# Minibinder design against an RSAM target protein

The target is an RSAM target protein of the CGCGG family from Natrinema.

Target sequence: MTEDVSGVEPVTRGEHDASWSANLEGPEHAMDRDLIVEQAKDAIVATTAGYHVNLVTHGDHGHPETYLWDELEAAFDGLRLEYVDQCGCGGHVTRAHVLEE

Starting binder sequence: QRRRAITAERKLLGYLVLLESPEFRRLMREFRENPSPERKQRARELARRILREELGFDEADADQVAFEYMHFAGRGEDGLGEIIYDEWEALQ

Predicted structure:
Amino acid sequence: MTEDVSGVEPVTRGEHDASWSANLEGPEHAMDRDLIVEQAKDAIVATTAGYHVNLVTHGDHGHPETYLWDELEAAFDGLRLEYVDQCGCGGHVTRAHVLEE
Amino acid sequence: QRRRAITAERKLLGYLVLLESPEFRRLMREFRENPSPERKQRARELARRILREELGFDEADADQVAFEYMHFAGRGEDGLGEIIYDEWEALQ
Repeated sequence: MTEDVSGVEPVTRGEHDASWSANLEGPEHAMDRDLIVEQAKDAIVATTAGYHVNLVTHGDHGHPETYLWDELEAAFDGLRLEYVDQCGCGGHVTRAHVLEE
Repeated sequence: QRRRAITAERKLLGYLVLLESPEFRRLMREFRENPSPERKQRARELARRILREELGFDEADADQVAFEYMHFAGRGEDGLGEIIYDEWEALQ
């Protein structure tokens, strides 16, 4: 994996067989909302069914329900989304549950 | 290459090591009392260093655990319990 300073780091380098949290609030995410959407999808793909991933999205784009959730629901059938809160860092936390079939 | 992400057990071990570090606790207290991007970054960098040096985490695992600690375990003095409990539930 070739590492760039900020813009090309993958959201995760492995598959998660447990619930986890994805960092989507870096400087590259502040400048690129489409990257948040793309990497949120990557995070969900990396999450084993039966677990969840907390998608921590950069606060500069506002509440993720306005731009992210429709995209995720369109991309995945077995997904349940909930809004957790806004963390002290300013990021918004969406919990994406990857449902078992 | 198919790589497995850090296990919940190793994450919990990482959280406990960070919780017991007096230096890290001080930086987190300073960040909580006077939040700033600089204080957040310093605490995160220290967490990554501790995890690599004391537990042998590679850079990706240290980044992951430090990030999760800063956003969940460090939200309050007792916020760690909520994160550990969530990770424990995932193991069931």

All structures and outcomes here come from computation, not from measurements of binding.

## 1. Arg2

The binder's loop residue arginine 2, which only grazes target Glu15, changes to lysine. Predicted binding is essentially unchanged, and the starting design remains the parent sequence. Lys2 keeps the positive charge but makes no lasting contact, suggesting that the original one matters little.

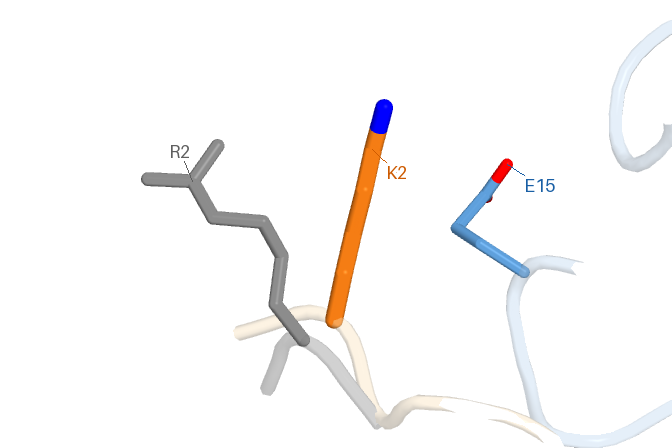
Arginine 2 to lysine near target Glu15, with the old side chain gray, the new one orange and target residues blue. Only one of the repeated predictions is pictured each time, with dashes for its possible hydrogen bonds; the description keeps to bonds found in a majority of the models.

## 2. Ala5 and Phe72

This variant combines alanine 5 to arginine and phenylalanine 72 to tyrosine. Loop residue Ala5 rests against target Gly14 and His16 and shares a backbone hydrogen bond with Glu15. Phe72, in helix 4, lies on target Ser21, Asn54, Val56 and Val93.

The pair is predicted to bind far worse and is dropped. Arg5 forms a salt bridge with target Asp17 and Tyr72 hydrogen-bonds to Asn54, but the binder shifts and loses its backbone bonds to Glu15. The new polar contacts apparently cannot make up for the original fit, and either replacement could be responsible.

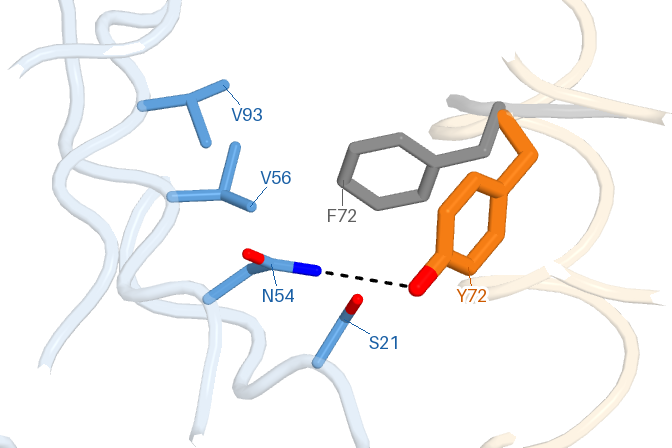
Phenylalanine 72 to tyrosine, with target Ser21, Asn54, Val56 and Val93.

## 3. His71

Histidine 71 in helix 4 becomes phenylalanine. The histidine hydrogen-bonds to target Glu25 and touches Cys87 and Cys89. Predicted binding stays about level, so the parent sequence stands. Phe71 settles on target Val56 and Val93, while binder Phe72 leaves Ser21 and Asn54 and binder Lys40 loses its salt bridge to Glu25. The hydrophobic gain may simply offset these losses.

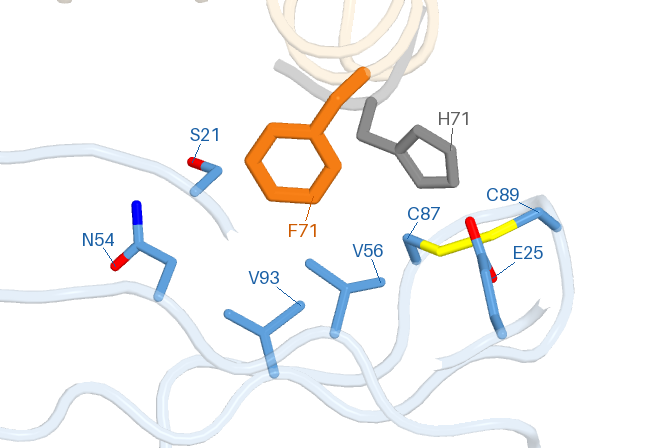
Histidine 71 to phenylalanine, with target residues including Glu25, Val56, Cys87 and Val93.

## 4. Arg75 and Glu87

The replacements are arginine 75 to leucine in helix 4 and glutamate 87 to glutamine in helix 5. Arg75 forms a salt bridge with target Asp85, and Glu87 brushes target Ser19.

Predicted binding is stronger, and this variant becomes the parent sequence. Leu75 has no stable partner, but Gln87 hydrogen-bonds to the backbone of target Ser19. Binder Glu82 now pairs with target Arg95, and binder Asp86 touches Ser19 and hydrogen-bonds to His52. Better seating of helix 5 may outweigh the lost bonds to target Asp85 and Glu25, although neither replacement can be credited alone.

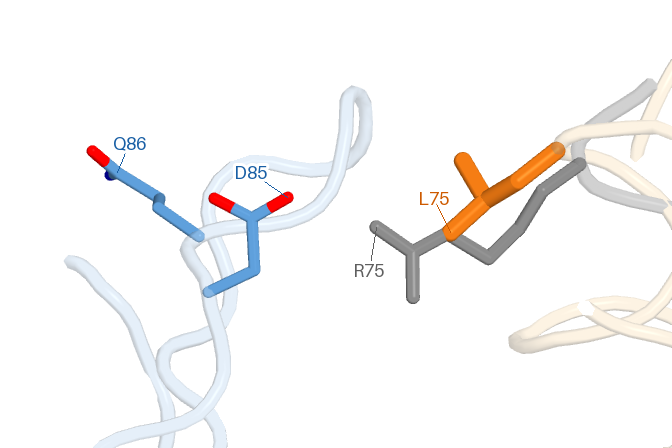
Arginine 75 to leucine, with target Asp85 and Gln86.

## 5. Phe67 and Phe72

Helix 4 receives phenylalanine 67 to glutamate and phenylalanine 72 to leucine. Phe67 covers target Ser21, Asn23, Glu25 and Val56, while Phe72 touches Asn54. Together they are expected to hurt binding severely and are not kept. No reliable bound arrangement emerges. Plausibly, removing both rings and bringing a carboxylate near target Val56 and Glu25 undermines the packing of this helix.

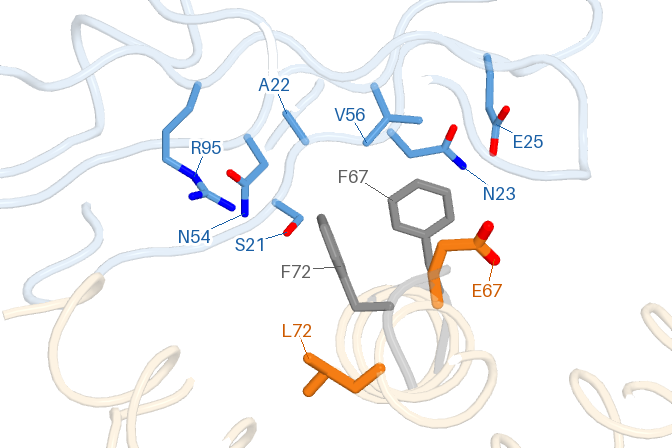
Phenylalanine 67 to glutamate and phenylalanine 72 to leucine, overlaid on the earlier design's pose beside target Ser21, Asn23, Glu25, Asn54 and Val56.

## 6. Thr7

Threonine 7, a binder loop residue with no regular target contact, changes to serine. The prediction hardly moves, and the parent sequence is retained. Ser7 also stays clear of the target. The salt bridge from binder Lys40 to target Glu25 returns, with no evident benefit.

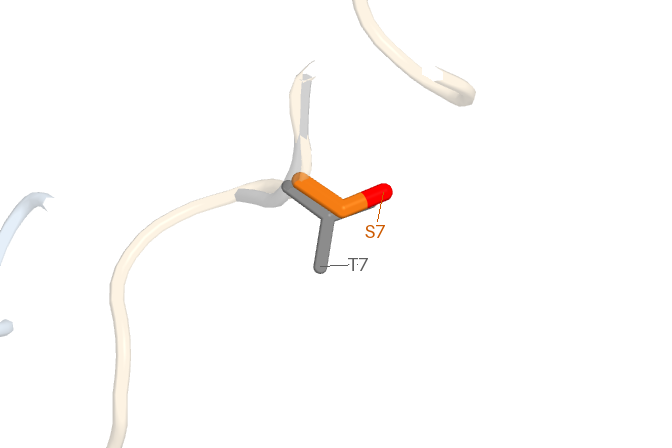
Threonine 7 to serine, with no target residue near enough to draw.

## 7. Phe67 and Ala90

Here phenylalanine 67 to serine accompanies alanine 90 to tyrosine. Phe67 lies across target Ser21, Asn23, Glu25 and Val56, and Ala90 in helix 5 sits against target Ala18 and Tyr51. Predicted binding is much weaker, with no dependable placement of the binder, and the variant is discarded. Serine may leave a gap at position 67, tyrosine may crowd position 90, or both.

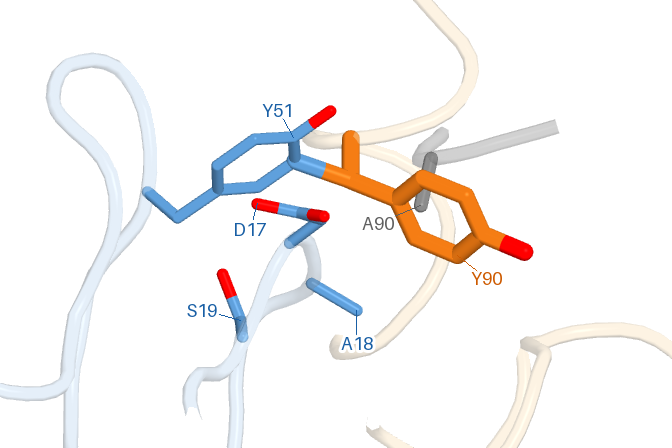
Alanine 90 to tyrosine, with target Asp17, Ala18, Ser19 and Tyr51.

## 8. Ala8 and Phe67

This variant carries alanine 8 to serine in helix 1 and phenylalanine 67 to tyrosine. Ala8 skims target Ala18, while Phe67 spans Ser21, Asn23, Glu25 and Val56.

The combination is predicted to diminish binding and is set aside. Ser8 still only skims Ala18. Tyr67 keeps target Asn23 and hydrogen-bonds to Glu25 but leaves Ser21 and Val56, and helix 5 loses some packing. The hydroxyl may draw the ring off its hydrophobic seat, though a contribution from Ser8 cannot be excluded.

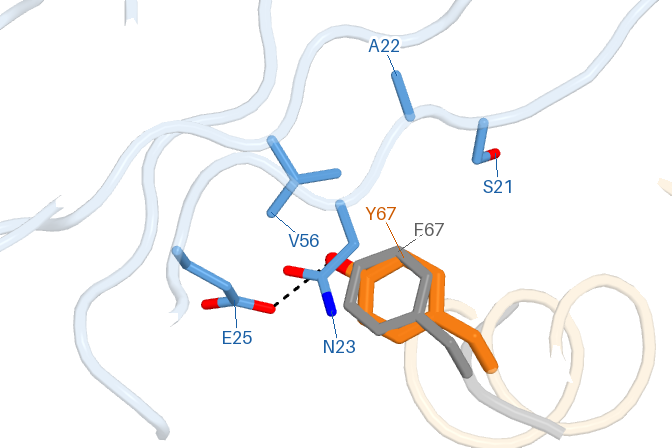
Phenylalanine 67 to tyrosine, with target Ser21, Ala22, Asn23, Glu25 and Val56.

## 9. Ala5 and Asp86

Alanine 5 to proline is paired with aspartate 86 to glutamate. Ala5 lies along target Gly14 to His16, bonded to the Glu15 backbone. Asp86 in helix 5 touches target Ser19 and hydrogen-bonds to His52.

The variant is predicted to bind worse, so neither replacement is kept. Glu86 keeps its partners and adds a hydrogen bond to target Asn54. Pro5 still fits against the target loop, but both it and binder Arg3 lack the backbone bonds to Glu15. Proline has no amide hydrogen to donate, which may account for the decline.

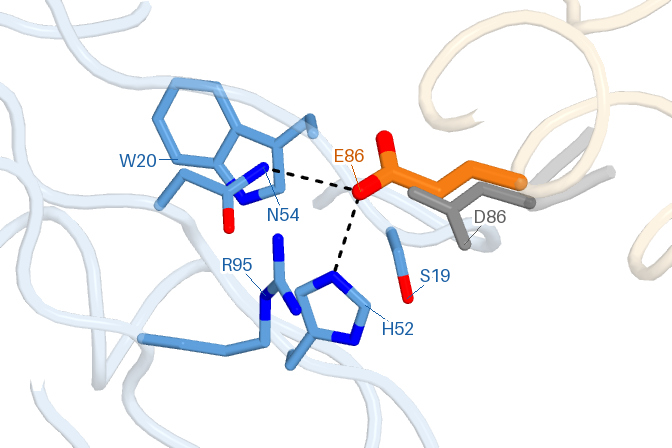
Aspartate 86 to glutamate, with target Ser19, Trp20, His52, Asn54 and Arg95.

## 10. Ala5 and Phe67

The replacements are alanine 5 to aspartate and phenylalanine 67 to tyrosine. Ala5 adjoins target Gly14 to His16, and Phe67 rests on the patch around target Asn23 and Val56. They are predicted to weaken binding greatly, and the parent sequence stays. The complex cannot be modelled with confidence. Because Tyr67 does less harm alongside Ser8, Asp5 probably adds to the damage, perhaps through repulsion from target Glu15 and Asp17.

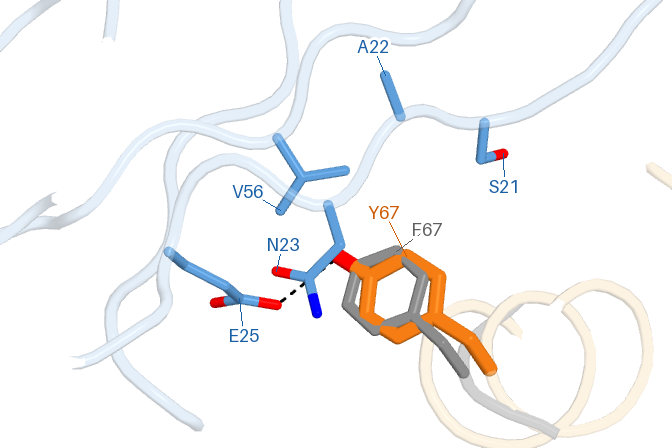
Phenylalanine 67 to tyrosine beside target Ser21, Ala22, Asn23, Glu25 and Val56.

## 11. Ala5 and Glu82

This variant joins alanine 5 to histidine with glutamate 82 to glutamine. Ala5 touches target Gly14 and His16 and bonds to the Glu15 backbone. Glu82 in helix 5 forms a salt bridge with target Arg95.

Predicted binding is far weaker, and the variant is dropped. His5 preserves the alanine's contacts and adds hydrogen bonds to target Thr12 and His16, whereas neutral Gln82 scarcely reaches Arg95. The lost charge pair is the visible cost, but the bulk of histidine may also matter.

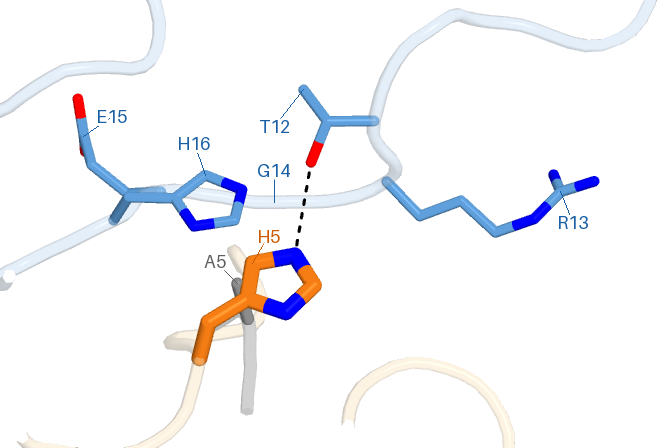
Alanine 5 to histidine, with target Thr12 through His16.

## 12. Ala66 and Gly74

Helix 4 takes alanine 66 to threonine and glycine 74 to alanine. Neither original residue has a persistent target contact. The pair is predicted to boost binding and enters the parent sequence. The new residues also stay off the target, so contacts do not explain the gain. Alanine favors a helix more than glycine does and might steady this one, but its effect is not separated from that of Thr66.

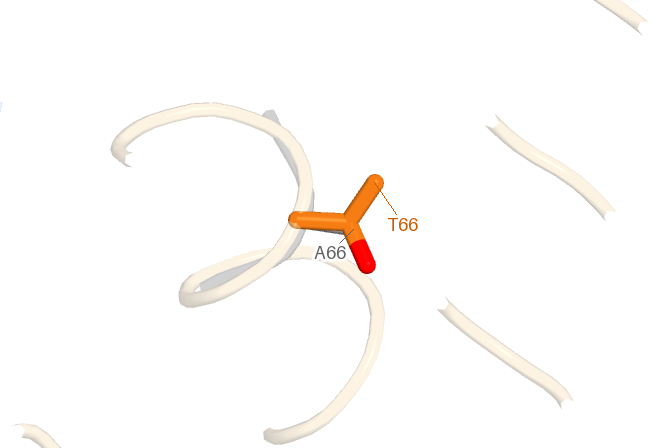
Alanine 66 to threonine, with no target residue close enough to show.

## 13. His71

Histidine 71, now lying on target Val56, Cys87 and Val93, changes to glutamate. This is expected to help binding, and the variant becomes the parent sequence. Glu71 gives up that packing and sits near target Glu25, a like charge, so its own contacts offer no explanation. Elsewhere, binder Glu68 meets target Trp20 and binder Leu75 meets Asp85, hinting that helix 4 settles more favorably.

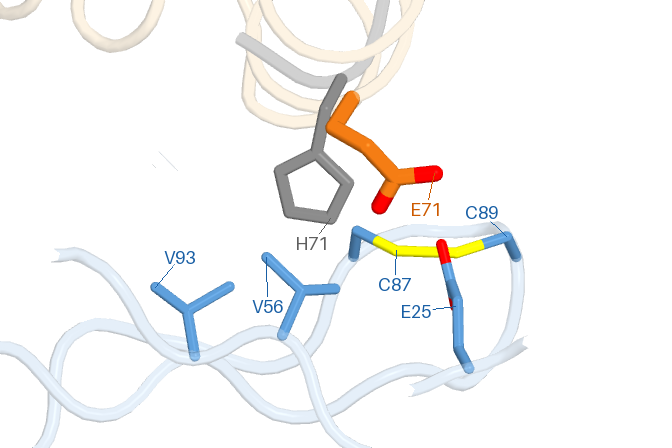
Histidine 71 to glutamate, with target Glu25, Val56, Cys87, Cys89 and Val93.

## 14. Thr7 and Glu71

Threonine 7 to serine is combined with glutamate 71 to leucine. Thr7 is off the interface, and Glu71 is close to target Glu25.

Predicted binding is weaker, and the parent sequence is kept. Leu71 reaches target Val56, but binder Phe72 leaves Asn54, Leu75 leaves Asp85, and Glu82 loses its salt bridge to Arg95. Ser7 again makes no contact and was neutral alone in an earlier background, so leucine is the likelier cause. As with phenylalanine, hydrophobic packing here seems to come at the expense of neighboring contacts.

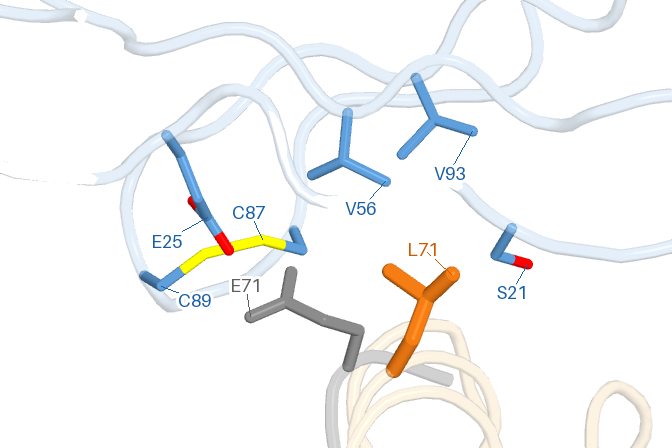
Glutamate 71 to leucine, with target residues including Glu25, Val56 and Val93.

## 15. Arg4 and Phe67

The variant has arginine 4 to tyrosine and phenylalanine 67 to tryptophan. Loop residue Arg4 forms a salt bridge with target Asp17, and Phe67 covers target Ser21, Ala22, Asn23 and Val56.

It is predicted to bind much worse and is not carried forward. Trp67 keeps the same partners, while Tyr4 merely grazes target Arg13. The binder moves, and its loop loses the backbone bonds to Glu15. The missing salt bridge could release the loop, or the larger ring could displace the binder.

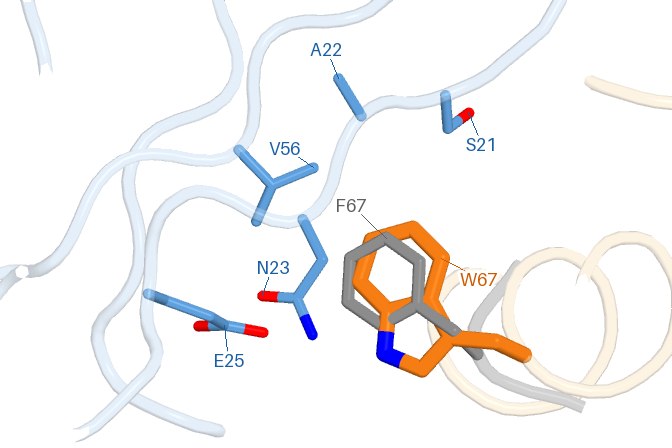
Phenylalanine 67 to tryptophan, with target Ser21, Ala22, Asn23, Glu25 and Val56.

## 16. Gln41 and Glu89

Glutamine 41 to glutamate in helix 3 accompanies glutamate 89 to arginine in helix 5. Neither position engages the target consistently. Predicted binding is about the same, leaving the parent sequence in place. The new side chains also lack partners. Binder Asp58 loses its salt bridge to target Arg13 and Glu68 leaves Trp20, at little apparent cost.

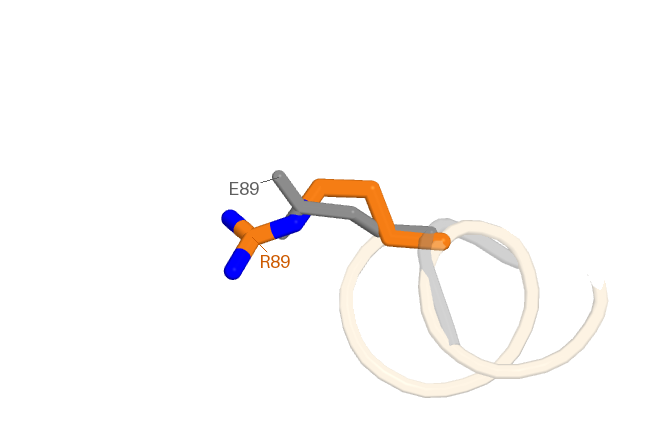
Glutamate 89 to arginine, with no target residue within drawing range.

## What the predictions favor

The best design comes from variant 13 and carries Thr66, Glu71, Ala74, Leu75 and Gln87. It is predicted to bind far better than the starting design, with a confidently modelled interface.

Final binder sequence: QRRRAITAERKLLGYLVLLESPEFRRLMREFRENPSPERKQRARELARRILREELGFDEADADQVTFEYMEFAALGEDGLGEIIYDQWEALQ

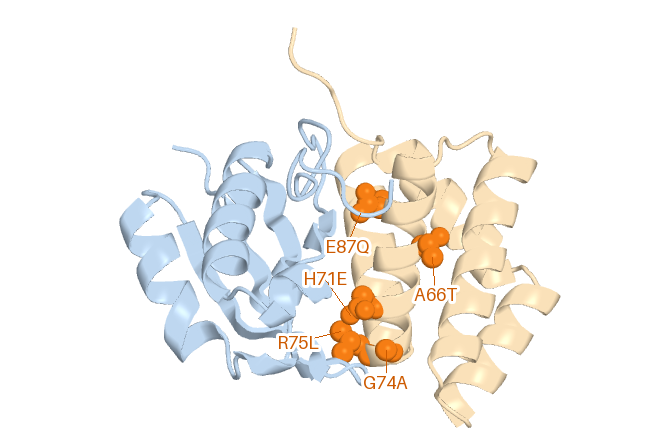
The final complex, with the target pale blue, the binder pale orange and side chains that differ from the start as orange spheres.

The predictions favor a binder loop whose backbone bonds to target Glu15 through Arg3 and Ala5, with Arg4 paired to target Asp17. In helix 4, they favor phenylalanine at 67, over target Ser21 to Asn23 and Val56, and at 72, against Asn54. Glutamate at 71 fares better than histidine despite its like-charged neighbor, and a hydrophobic residue there brings no gain. In helix 5, the preferred arrangement has an acid at 82 for target Arg95, Asp86 at His52, Gln87 at the Ser19 backbone, and a small residue at 90 against Ala18 and Tyr51.

The changes to avoid are those that disturb the loop's backbone pairing, replace Ala5 or either phenylalanine, or remove the charge at 4 or 82. These cautions all rest on paired replacements, so the share of each position is uncertain. Throughout, the predictions favor preserving the overall fit above adding a single hydrogen bond or salt bridge.